User: A proline on a helix marks this site on molybdenum cofactor biosynthesis protein B from Bacilli. I have a 94-residue minibinder for it.

Target: MSRACILTVSDTRDLNTDKSGKLIAERLQHHGVTVMARHVVIDDIVDIQQQFLTFEQLGPDLIITNGGTGIAQRDVTITALTPLLPTMIPGFGEAFRELSFAEIGTRALASKAEAGFNNRNQLCYCLPGSTNACQTALDRLILPEFEHLLFERHK

Starting binder: MTVRQALRKQIKKETLELLEEGSEESNKIIRVLAYLAVAISPLPEDFTVEQFLEAFRKLVEKDPDLRETAEKERFKEIFRKLLKVIVEQREKNQ

Structure prediction before any mutation:
Amino acid sequence: MSRACILTVSDTRDLNTDKSGKLIAERLQHHGVTVMARHVVIDDIVDIQQQFLTFEQLGPDLIITNGGTGIAQRDVTITALTPLLPTMIPGFGEAFRELSFAEIGTRALASKAEAGFNNRNQLCYCLPGSTNACQTALDRLILPEFEHLLFERHK
Amino acid sequence: MTVRQALRKQIKKETLELLEEGSEESNKIIRVLAYLAVAISPLPEDFTVEQFLEAFRKLVEKDPDLRETAEKERFKEIFRKLLKVIVEQREKNQ
């Protein structure tokens, strides 16, 4: 059974108001994935890195982040995590953008999603903060394929 | 400010400078700094140099890749700045 940690990056939300983190947890649990931990951090590079590495040490198969992937100056999640993800999966971002264009048109330009493996070969997804974006990524991209990606990485 | 706050501020400054470079070597140093920020989290807010060095020693003892990067001169220059911040902040707080 796969195990996951969920990180929400937000200056304004906490665990009680974090709709996107809750949606991610519910979708994972419905798929039979154990959610080991959820946490919310502010949009700060060091806070994001610290919590991501804390999750890394728990030994999950998956770490899923949401928030902080837009084009605003405070959107620093991908910047913070890229040094911690030495093996990126560029096709994930490409697939997410294709689906996002189909749903919201050119507004997809202002939002990013990425995937990769960290130094412990855990599979990491960085998603936008909106519940719609999280739902699309989970239902259409993550849940259908994450087990195969993990299998390919650990082969 | 506490010693922990001062050190985290310096770690952030160094991380931002390294991110501007964007090299694989810079990313390895960022990784050591990120793990160090985790390692100091359980220490008292005004931790001593001795407590800091023990946390760092334990960190690099467990992970050969972190240890390899920590032995590079570029990291040692940064590490000396971190030690200076701790010493100076402890002196201010006395």
């Amino acid at each position: 059974m796969s195990r996951a940690c969920i990180l929400t990056v937000s200056d304004t939300r906490d665990l009680n108001t974090d709709k996107s983190g809750k949606l991610i947890a519910e979708r994972l649990q419905h798929h039979g994935v154990t959610v080991m931990a959820r946490h919310v951090v502010i949009d700060d590079i060091v806070d994001i890195q610290q919590q991501f590495l804390t999750f890394e040490q728990l030994g999950p198969d998956l770490i899923i982040t949401n928030g902080g992937t837009g084009i605003a100056q405070r959107d620093v999640t991908i910047t913070a995590l890229t040094p911690l993800l030495p093996t990126m999966i560029p096709g994930f971002g490409e697939a997410f953008r294709e689906l996002s264009f189909a749903e919201i048109g050119t507004r997809a330009l202002a939002s990013k999603a990425e995937a990769g493996f960290n130094n412990r070969n855990q599979l990491c997804y960085c998603l936008p903060g909106s519940t719609n974006a999280c739902q699309t990524a989970l239902d259409r991209l993550i849940l259908p394929e994450f087990e195969h990606l993990l299998f390919e990485r650990h082969k | 400010m506490t010693v922990r706050q001062a050190l985290r501020k310096q770690i952030k400054k160094e991380t931002l400078e390294l991110l501007e470079e964007g090299s694989e070597e810079s990313n390895k140093i960022i990784r050591v700094l990120a793990y160090l920020a985790v390692a100091i989290s359980p220490l008292p807010e005004d931790f001593t140099v001795e407590q800091f060095l023990e946390a760092f020693r334990k960190l690099v003892e467990k992970d050969p890749d972190l240890r390899e990067t920590a032995e590079k001169e570029r990291f040692k220059e940064i590490f000396r700045k971190l030690l200076k911040v701790i010493v100076e902040q402890r002196e201010k707080n006395q």

How do they meet?

Model: All structures and binding effects here come from computational prediction, not measurement. The binder's first two helices lie across the target's Pro83 and a stretch from Asp44 to Glu56 that mixes acidic, polar and nonpolar side chains. Each variant is compared with the template, meaning the best design so far.

User: Binder Ala34, in helix 2, rests against target Gln49. What's the effect of Ala34Leu on binding?

Model: Negative, and strongly so in the prediction. The variant has no reliable placement on the target, so its contacts are unknown. Leucine probably needs more room than this spot offers.

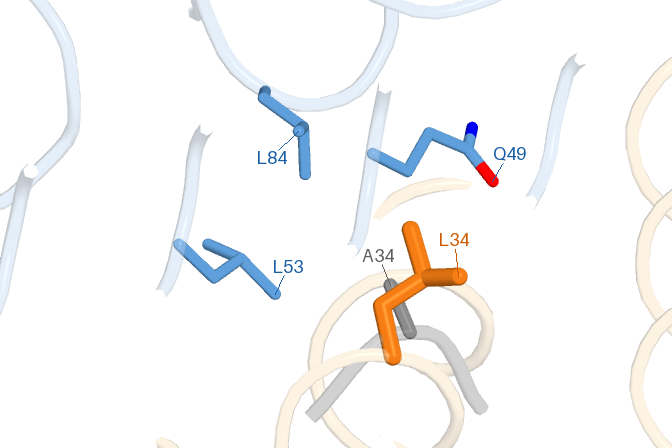
Ala34Leu, with the old side chain gray, the new one orange, and target Gln49, Leu53 and Leu84 blue. The close-ups each come from a single predicted structure, whose polar contacts are dashed; a bond that most other predictions lack is treated as absent in the text.

User: Next door, binder Tyr35 touches target Leu53 and hydrogen-bonds to Glu56. How does Tyr35Lys stack up against the template?

Model: Far behind it in predicted binding. Lysine keeps the Leu53 contact but not the Glu56 bond. Binder Arg8 gains contact with target Val46, while binder Arg31 loses its hydrogen bond to the target's Pro83 backbone. A positive charge one turn from Arg31 may be unwelcome.

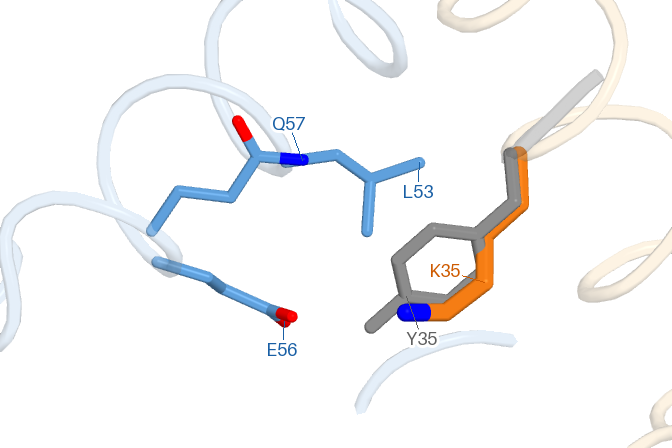
Tyr35Lys with target Leu53, Glu56 and Gln57.

User: Binder Ile30, in helix 2, leans on target Pro83. Hypothetically, would Ile30Ala make binding worse or better?

Model: Much worse, as modelled. Alanine still reaches Pro83, but binder Arg31 loses its bond to that backbone. New contacts from binder Leu16 to target Ile45 and from the binder's Ala37 backbone to target Gln50 don't compensate. Isoleucine likely covers the proline ring more fully.

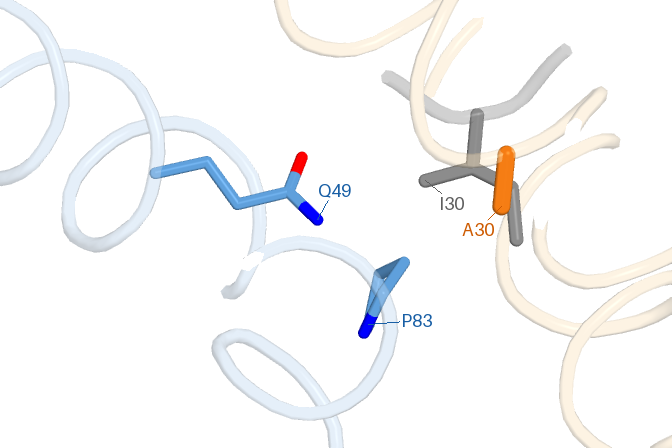
Ile30Ala with target Gln49 and Pro83.

User: Back to binder Ala34, against target Gln49. Is Ala34Tyr deleterious to binding?

Model: Yes, it is predicted to be severely deleterious. As with leucine, no trustworthy bound arrangement emerges, which suggests that bulk here holds the two proteins apart.

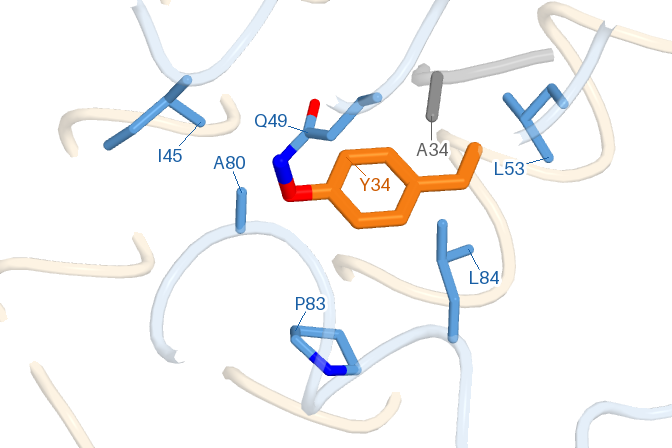
Ala34Tyr with target residues including Gln49, Leu53, Pro83 and Leu84.

User: Binder Leu19, in helix 1, contacts target Thr79 and Pro83. I'm deciding whether to order Leu19Phe. Does it bind better or worse than the template?

Model: Worse; predicted binding drops. Phenylalanine keeps the same partners and binder Leu16 gains contact with target Ile45, but binder Arg31 loses its bond to the Pro83 backbone. The larger ring may shift the fit around the proline.

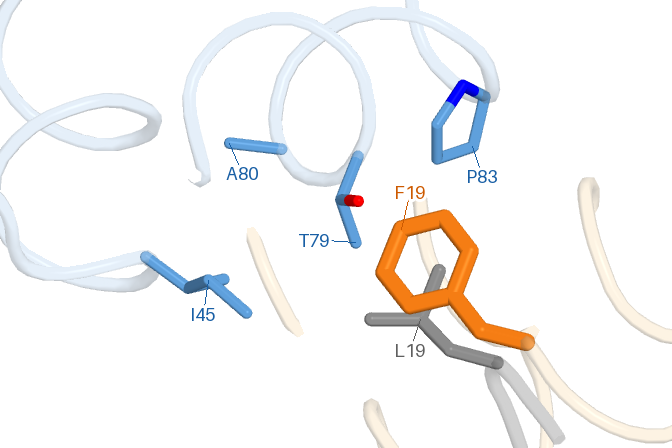
Leu19Phe with target Ile45, Thr79, Ala80 and Pro83.

User: Binder Leu16, in helix 1, only grazes target Ile45. What's the effect of Leu16Met?

Model: Neutral, by the prediction. Methionine settles against Ile45, but the fuller contact apparently adds little, and the template keeps leucine.

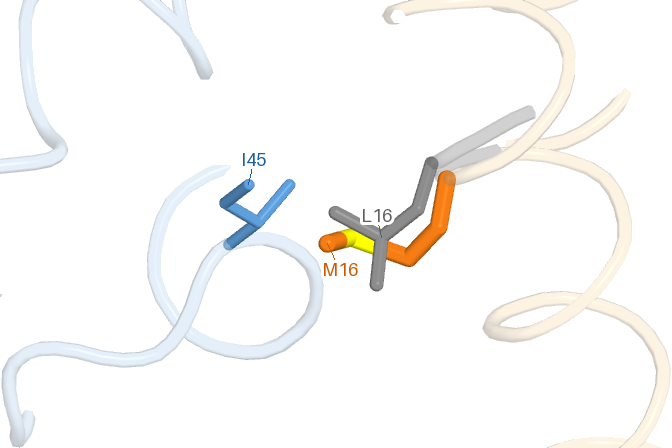
Leu16Met with target Ile45.

User: How does Leu16Phe, at that same glancing contact, compare with the template?

Model: Behind it in computed binding. Phenylalanine also lies against target Ile45, so the contacts don't explain the drop. Perhaps a rigid ring fits less easily than leucine or methionine.

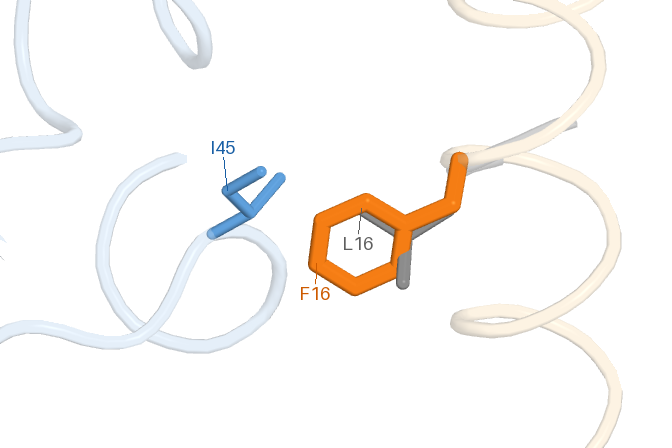
Leu16Phe with target Ile45.

User: Return to binder Tyr35, with its contact to target Leu53 and bond to Glu56. Would Tyr35Gln make binding worse or better?

Model: Better, in the prediction, and this variant becomes the template. Glutamine keeps the Leu53 contact. The Glu56 bond goes, as does the bond from binder Arg31 to the target's Pro83 backbone. The lysine variant loses these too, so those losses alone can't explain its result. A compact, uncharged polar side chain may simply suit this spot.

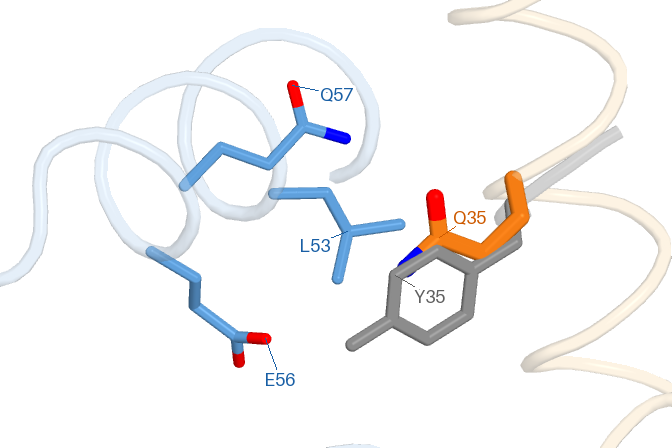
Tyr35Gln with target Leu53, Glu56 and Gln57.

User: Binder Ala6, in helix 1, has no consistent contact with the target. Is Ala6Glu deleterious?

Model: Yes, it is expected to weaken binding relative to the new template. Glutamate finds no lasting partner either, so the contacts offer no explanation.

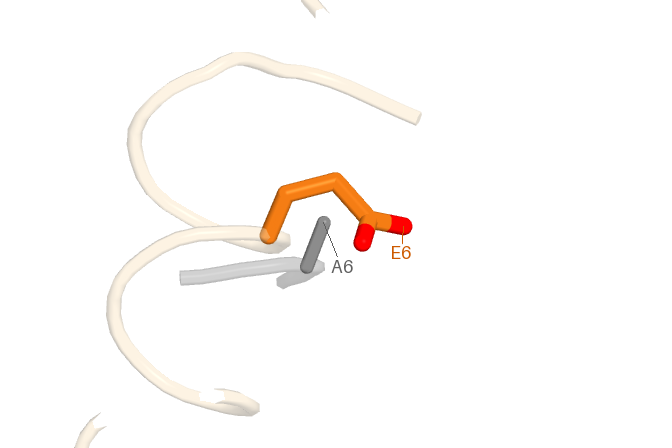
Ala6Glu, with no target residue close enough to draw.

User: Binder Arg31, in helix 2, now forms a salt bridge with target Glu56 and touches Leu84 and Asn119, close to the target's like-charged Arg120. If I order Arg31Ile, should I expect better or worse binding?

Model: Neither; predicted binding is about the same, and arginine stays. Isoleucine only brushes target Pro83, Leu84 and Asn119. Relief from repulsion by Arg120 may offset the lost salt bridge.

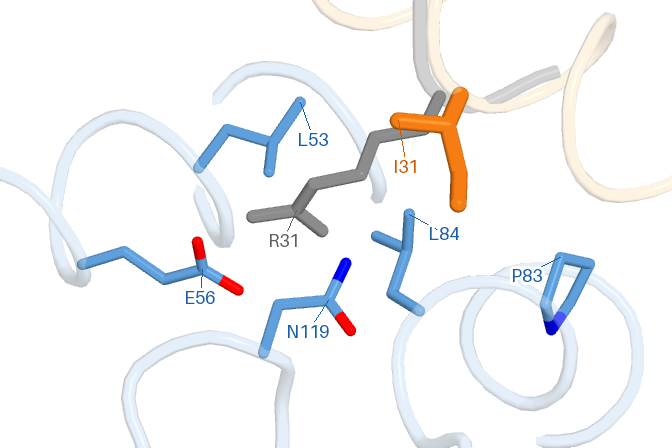
Arg31Ile with target Leu53, Glu56, Pro83, Leu84 and Asn119.

User: Binder Arg8, in helix 1, makes a salt bridge with target Asp47 and a hydrogen bond to Gln50. What does Arg8Leu do to binding?

Model: Negative, with a large predicted loss. Leucine hardly reaches Gln50 and cannot pair with Asp47, though binder Ala37 gains contact with Gln50. Losing arginine's polar interactions is the likely cost.

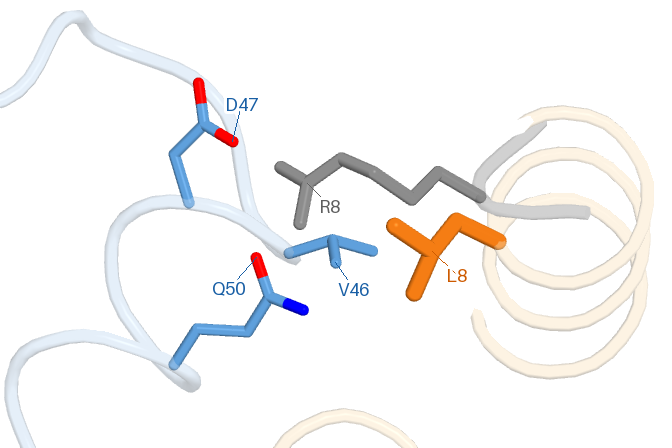
Arg8Leu with target Val46, Asp47 and Gln50.

User: Binder Asn27, in helix 2, sits against target Pro83. Where does Asn27Gln stand relative to the template?

Model: Behind it, as computed. Glutamine only skims Pro83, and binder Leu19 loses its contact with that proline. The extra methylene seems to disturb a close fit around the ring.

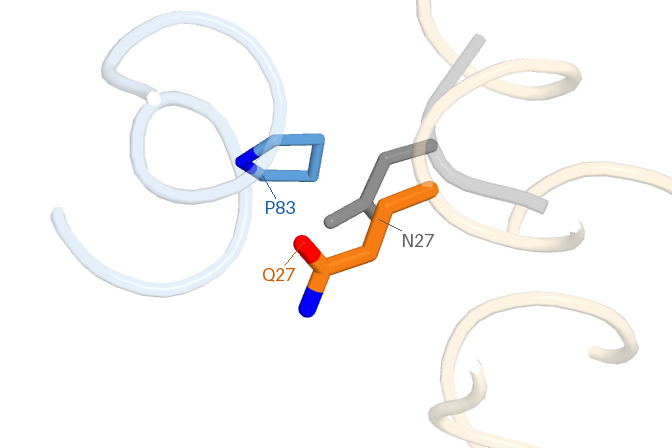
Asn27Gln with target Pro83.

User: Take binder Arg8 again, paired with target Asp47 and bonded to Gln50. Would Arg8Tyr bind worse or better?

Model: Far worse, the prediction says. Tyrosine touches Gln50 and hydrogen-bonds to it, and binder Ala37 adds contact and a backbone hydrogen bond there. Yet the Asp47 salt bridge is missing, as with leucine, which points to the charge pair as what matters.

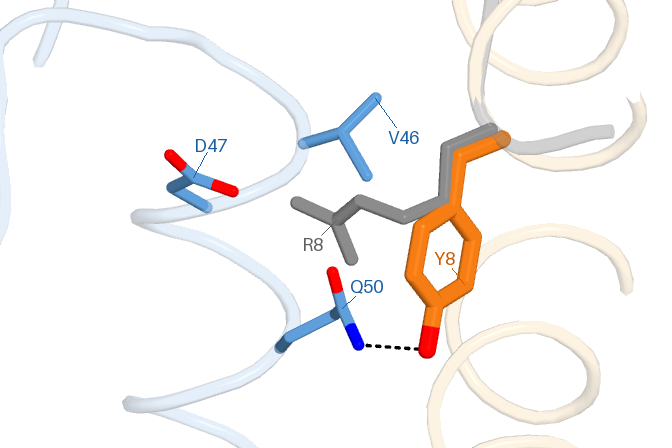
Arg8Tyr with target Val46, Asp47 and Gln50.

User: Is Asn27Asp deleterious, given that the binder's asparagine rests on target Pro83?

Model: No, it is modelled as neutral, and the template keeps asparagine. Aspartate holds the Pro83 contact, and binder Arg31 gains a hydrogen bond to target Asn119. Set beside glutamine, this suggests that length matters more than charge here.

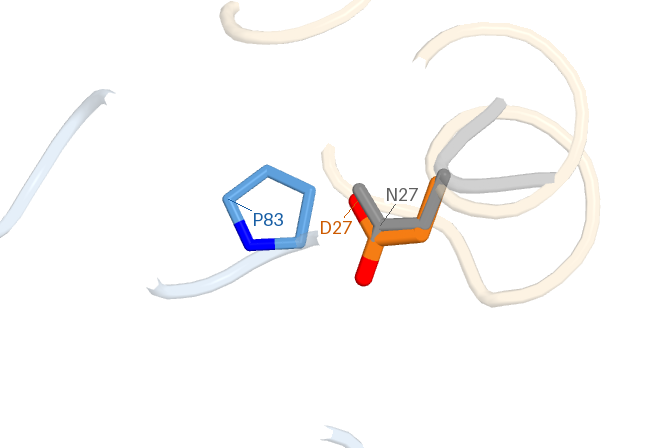
Asn27Asp with target Pro83.

User: I'm weighing an order for Ala34Gly, which removes the binder methyl group that meets target Gln49. Does it bind better or worse than the template?

Model: Better; predicted binding improves, and the mutation is kept. Glycine gives up the Gln49 contact and just grazes target Leu53, which binder Val38 no longer contacts. Binder Arg31 gains hydrogen bonds to target Asn119 and the Leu84 backbone, and binder Gln35 gains one to target Gln57. Removing the methyl probably lets helix 2 settle into a better position, consistent with the results for leucine and tyrosine.

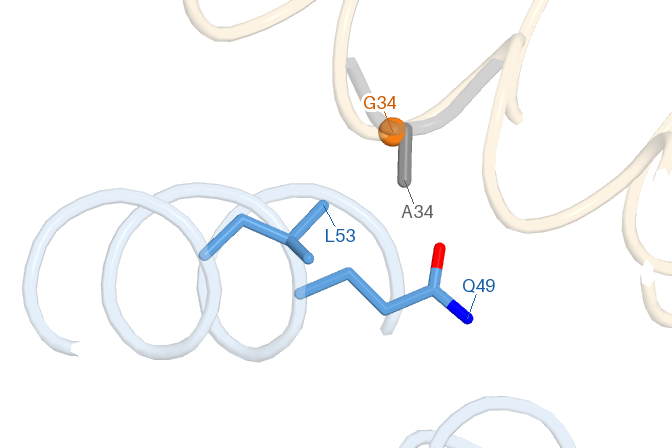
Ala34Gly with target Gln49 and Leu53.

User: Which design comes out best overall?

Model: The one carrying Ala34Gly + Tyr35Gln, which is predicted to bind far better than the start and has a confidently modelled interface.

Final binder: MTVRQALRKQIKKETLELLEEGSEESNKIIRVLGQLAVAISPLPEDFTVEQFLEAFRKLVEKDPDLRETAEKERFKEIFRKLLKVIVEQREKNQ

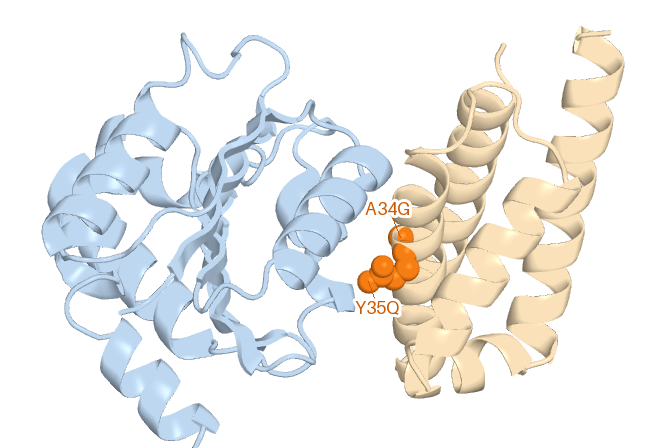
The whole final complex, with the target pale blue, the binder pale orange, and Ala34Gly + Tyr35Gln as orange spheres.

User: So what does this target want from a binder?

Model: The predictions favor positive charge on helix 1 facing the target's acidic residues, especially binder Arg8 against Asp47. Binder Lys12 pairs similarly with target Asp44, though no variant tests it.

Around target Pro83, they favor a close fit from binder Leu19 and Ile30, with a short asparagine or aspartate at position 27. Along helix 2, they favor glycine at 34 and glutamine at 35, beside target Leu53 and Gln57, while binder Ala37 and Val38 rest on target Gln50. Binder position 31 accepts isoleucine in the Tyr35Gln template, but that mutation is untested alongside Gly34.

Above all, the predictions argue against bulk at binder position 34, lysine at 35, trimming Ile30 to alanine and removing the charge at 8. Smaller expected penalties come with phenylalanine at 16 or 19, glutamine at 27 and glutamate at 6.